Engineer: The target is L-rhamnose mutarotase from Deinococcus: MQRIASVIRLRPEHRDEYLRLHANPWPEVMATLRRVGVSNYSIFLHGDTLFSYLEFHGNSWEEAQAEIARDPKTREWWTHTDPCQEPVPGARPGEWWSTMTPVFLLE

The starting minibinder is: SKLDADVLLFMFQRKLFRARVQAEWKVRDRRAAARAARESGAASPESERRTRERIREIIREYEEFVRSSTPEYLSSLQ

Where do they meet?

Analyst: The binder's first helix lies across the target's helical residues, including Ala69, Arg75, Trp78 and Asp82, and a loop running from Glu86 to Trp96. Structures and effects alike are computed predictions, with no lab measurement behind them.

Engineer: Each variant mutates the template, the best binder so far. What does F10E do in the first helix?

Analyst: Predicted binding is far weaker. The binder's Phe10 packs against the target's Arg75, Trp78 and Thr79, whereas the glutamate variant has no reliable pose. This patch probably needs a nonpolar ring more than a charge partner for Arg75.

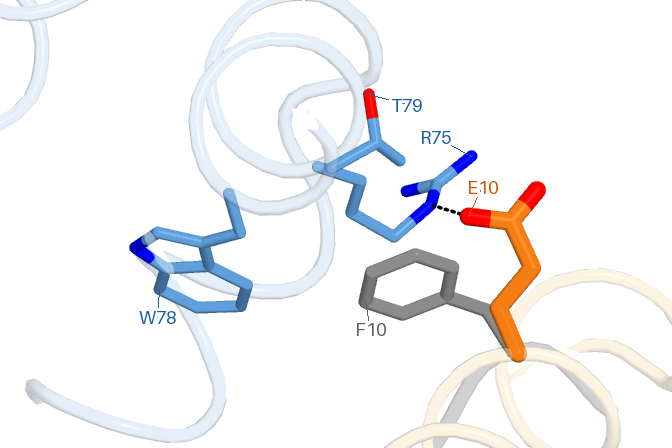
F10E beside the target's Arg75, Trp78 and Thr79, with the old side chain gray, the new one orange and target residues blue. Dashes in these pictures mark polar contacts in a single prediction; the text goes by what most predictions agree on, which may be fewer bonds.

Engineer: And F10W?

Analyst: It ranks lower. Tryptophan keeps the target's Arg75 and Trp78 but loses Thr79, and the binder's Val7 leaves Ala69. The larger ring may fit less well, so Phe10 stays.

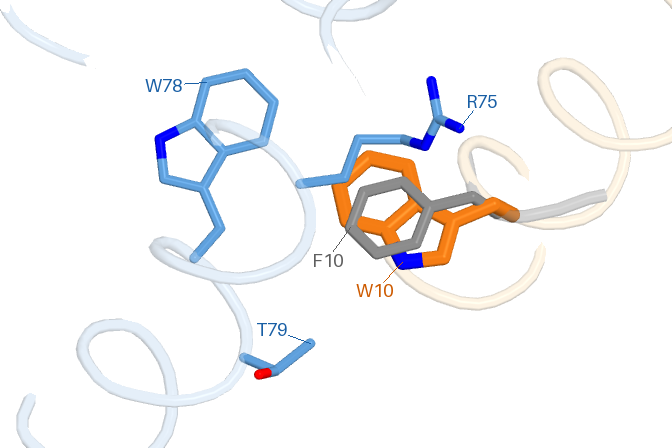
F10W with the target's Arg75, Trp78 and Thr79.

Engineer: What about W25M, farther along that helix?

Analyst: Predicted binding is much stronger, and this becomes the template. Trp25 lies on the target's Glu86, Pro87 and Pro89, while methionine here touches only Glu86. Elsewhere, the binder's Val7 moves from Ala69 to Ala66, Phe10 gains Ala69, Met11 gains Ala66, and Arg18 loses its salt bridge to Asp82. A slimmer, flexible side chain may let the whole helix settle differently.

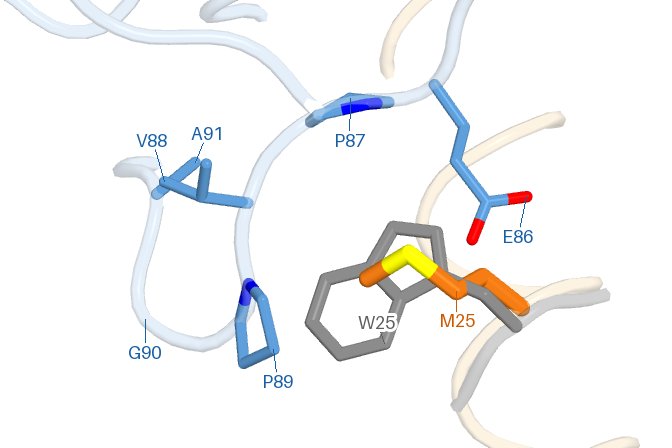
W25M against the target's loop from Glu86 to Ala91.

Engineer: How does R18N fare?

Analyst: It is computed to be favorable and joins W25M in the template. The binder's Arg18 rests on the target's Gly94 and Trp96. Asparagine keeps both, adds Glu95 and hydrogen-bonds to the Gly94 backbone, so a short amide seems to suit this loop. The binder's Gln22 also trades a backbone bond with Ala91 for one with Glu95, while Phe17 loses Asp82.

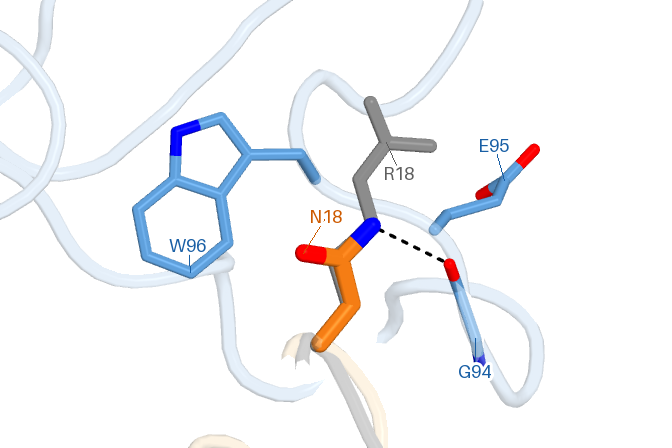
R18N with the target's Gly94, Glu95 and Trp96.

Engineer: What happens with Q22N, one turn along?

Analyst: The predicted effect is neutral, so the template stands. Gln22 packs on the target's Pro87 and Pro93 and bonds to the backbone of Arg92, Gly94 and Glu95. The shorter asparagine bonds to the Ala91 backbone instead, and the binder's Ala19 picks up Pro93, which may compensate.

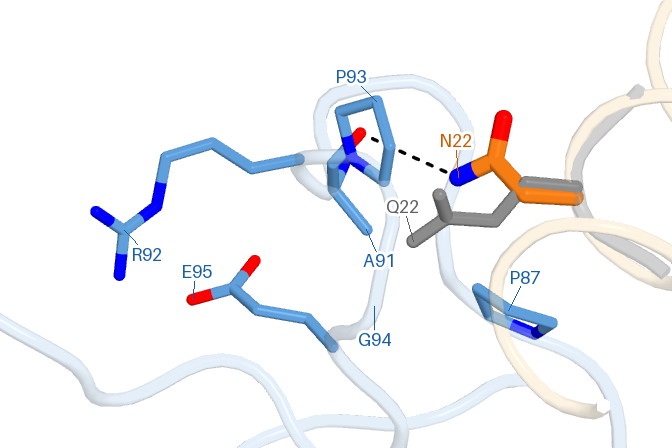
Q22N near the target's Pro87 and Ala91 through Glu95.

Engineer: And M11L?

Analyst: It ranks about the same. The binder's Met11 touches the target's Ala66, and leucine reaches Ala69 as well. Either nonpolar side chain seems adequate against these small residues, and Met11 stays.

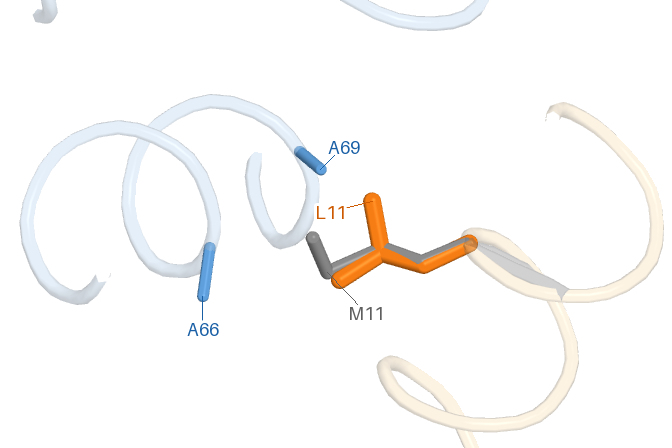
M11L beside the target's Ala66 and Ala69.

Engineer: What does V7M do on the same face?

Analyst: The predicted effect is negative. Val7 sits on the target's Ala66 and Arg70, while methionine sits on Ala69 and Arg70. The binder's Leu3 and Met11 also lose Ala66, suggesting that the longer chain disturbs close packing there. Valine remains.

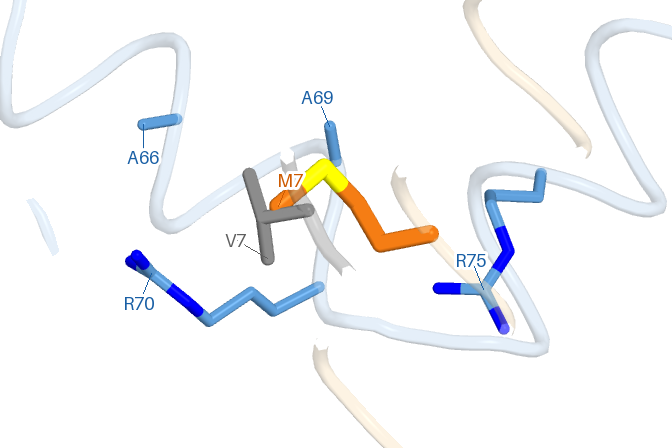
V7M among the target's Ala66, Ala69, Arg70 and Arg75.

Engineer: Back at position 25, what about M25R?

Analyst: Predicted binding is essentially unchanged, and methionine is retained. In the current template, Met25 covers the target's Glu86, Pro87 and Pro89. Arginine keeps Glu86 and Pro89, while the binder's Val21 takes up Pro87. Flexibility may matter more here than charge.

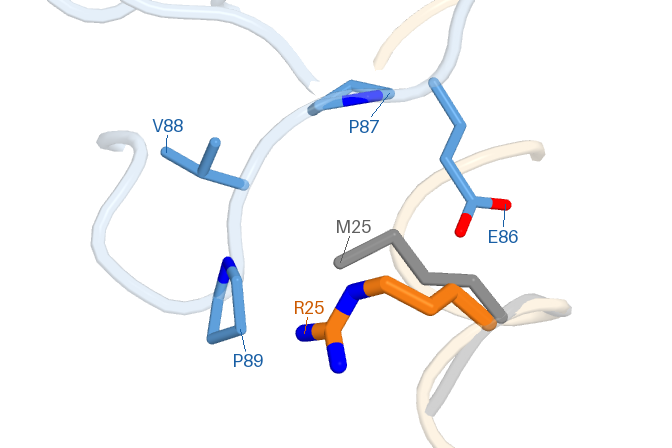
M25R with the target's Glu86, Pro87, Val88 and Pro89.

Engineer: And V21F?

Analyst: It is computed to be strongly unfavorable and is dropped. Val21 touches the target's Trp96. Phenylalanine adds Glu86 and Pro87, but the binder's Phe17 loses Trp96, and Arg28 moves away from the target's like-charged Arg9. The ring may wedge the helix out of position despite its added contacts.

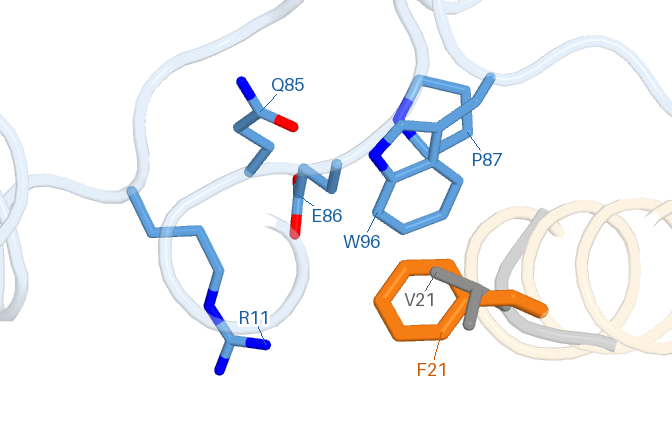
V21F near the target's Arg11, Glu86, Pro87 and Trp96.

Engineer: What does S1Q do at the binder's N-terminus?

Analyst: The ranking holds steady, as does the template. Ser1 hydrogen-bonds through its backbone to the target's Glu63, which glutamine only grazes. That bond appears dispensable.

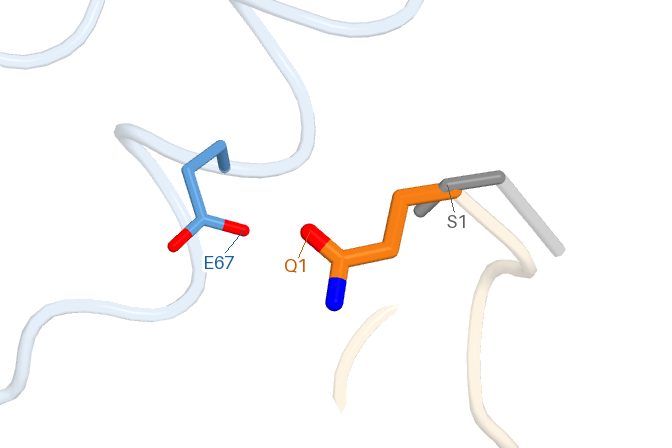
S1Q with the target's Glu67.

Engineer: And F65L, in the second helix?

Analyst: Its predicted effect is negligible. The binder's Phe65 covers the target's Pro93 and Gly94, and leucine keeps only Pro93. An aromatic ring seems optional, though Phe65 stays.

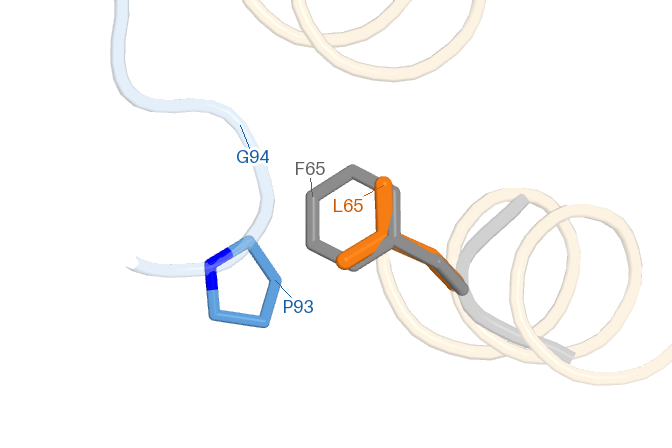
F65L beside the target's Pro93 and Gly94.

Engineer: How about V21T?

Analyst: It ranks level with the template, which keeps valine. Both side chains pack on the target's Trp96. Threonine has nearly valine's shape, so alongside V21F this suggests that size matters more than polarity here.

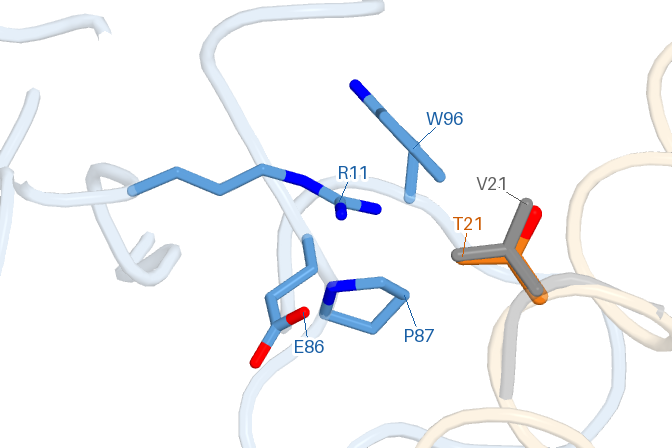
V21T near the target's Arg11, Glu86, Pro87 and Trp96.

Engineer: And S1I?

Analyst: Predicted binding stays about the same. Isoleucine replaces serine's backbone bond to the target's Glu63 with packing on Glu63 and Glu67. The terminus seems tolerant, and Ser1 remains.

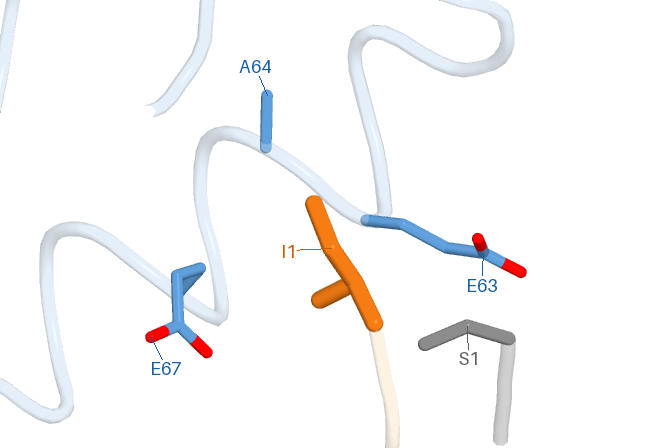
S1I with the target's Glu63, Ala64 and Glu67, the old binder laid onto the new pose.

Engineer: What about L16M, in the first helix?

Analyst: It is computed to be neutral and is not adopted. Neither side chain has a lasting target contact, although the binder's neighboring Lys15 now settles on the target's Gly94.

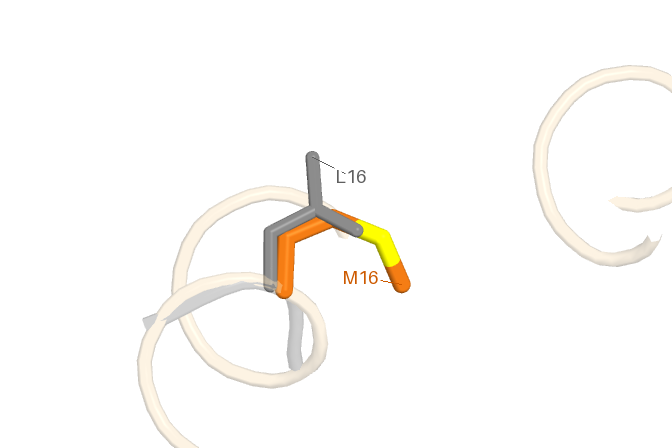
L16M, with no target residue close enough to be drawn.

Engineer: What does Q22L do?

Analyst: The ranking hardly moves, so Gln22 stays. Leucine cannot make glutamine's hydrogen bonds to the loop. It packs on the target's Pro87 and Ala91, and the binder's Ala19 again gains Pro93. Packing can apparently stand in for those bonds.

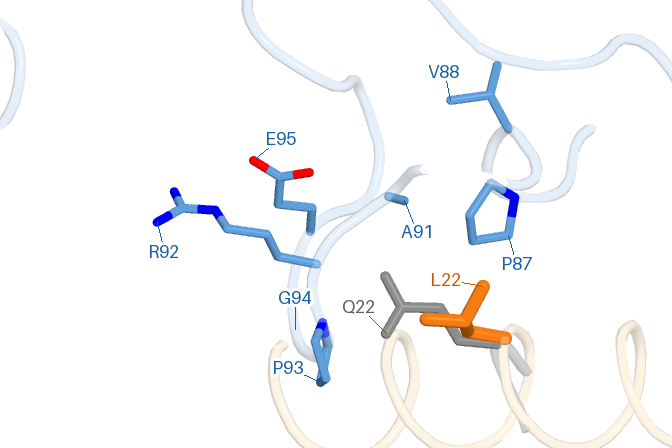
Q22L beside the target's Pro87, Val88 and Ala91 through Glu95.

Engineer: And D4E, near the N-terminus?

Analyst: There is no real change in predicted binding. Both acids form a salt bridge with the target's Arg70, while the binder's Met11 gains Ala69 and Leu3 loses Ala66. Either length seems to serve, and Asp4 is kept.

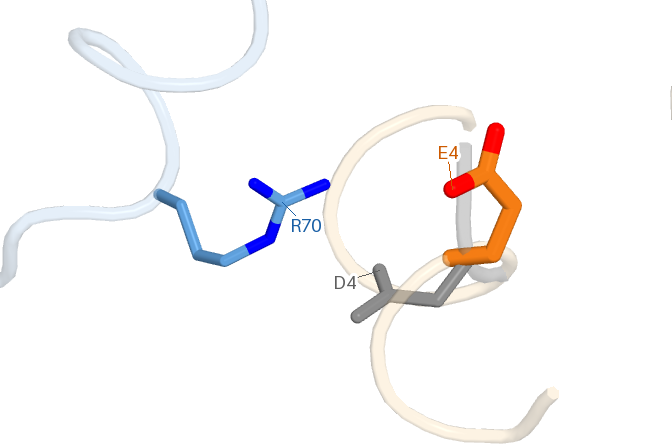
D4E with the target's Arg70.

Engineer: What about K15E, in the first helix?

Analyst: It ranks far lower and is discarded. The binder's Lys15 only brushes the target's Gly94, and glutamate packs against it, so the contacts do not explain the drop. Repulsion from the target's acidic residues, such as Glu95, is one possibility.

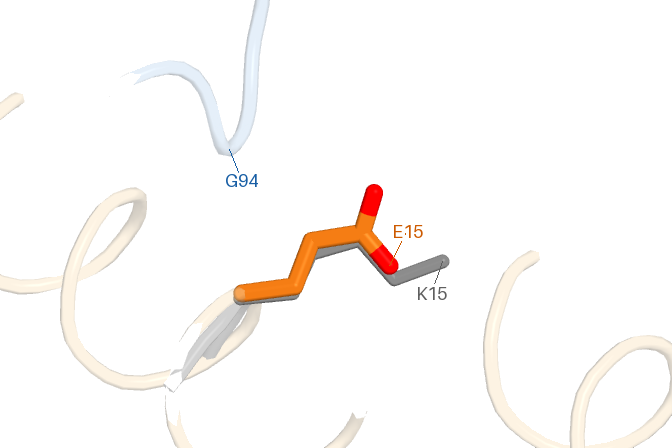
K15E beside the target's Gly94.

Engineer: Which design is best overall?

Analyst: The one carrying W25M and R18N, which ranks far higher than the start and has a confidently predicted interface: SKLDADVLLFMFQRKLFNARVQAEMKVRDRRAAARAARESGAASPESERRTRERIREIIREYEEFVRSSTPEYLSSLQ

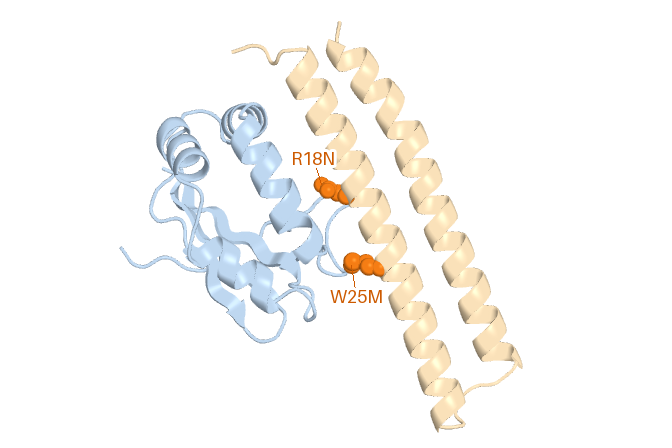
The whole final complex, with the target pale blue, the binder pale orange and the W25M and R18N side chains as orange spheres.

Engineer: So what does this target want from a binder?

Analyst: The predictions favor a helix spanning the target's helical patch and its loop. On the helical side, they favor phenylalanine at binder position 10 against Ala69, Arg75 and Trp78, compact valine at 7, and methionine or leucine at 11. The binder's Asp4, Asp6 and Arg14 pair with the target's Arg70, Arg75 and Asp82, though the need for these charges is untested.

Along the loop, they favor asparagine at 18 for the target's Gly94 backbone, a small branched residue at 21 joining the binder's Phe17 on Trp96, and flexible methionine or arginine at 25. Positions 1, 16, 22 and 65 tolerate the substitutions tried. The predictions disfavor glutamate at 10 or 15, and extra bulk in the form of methionine at 7, phenylalanine at 21, or tryptophan at 10 or 25.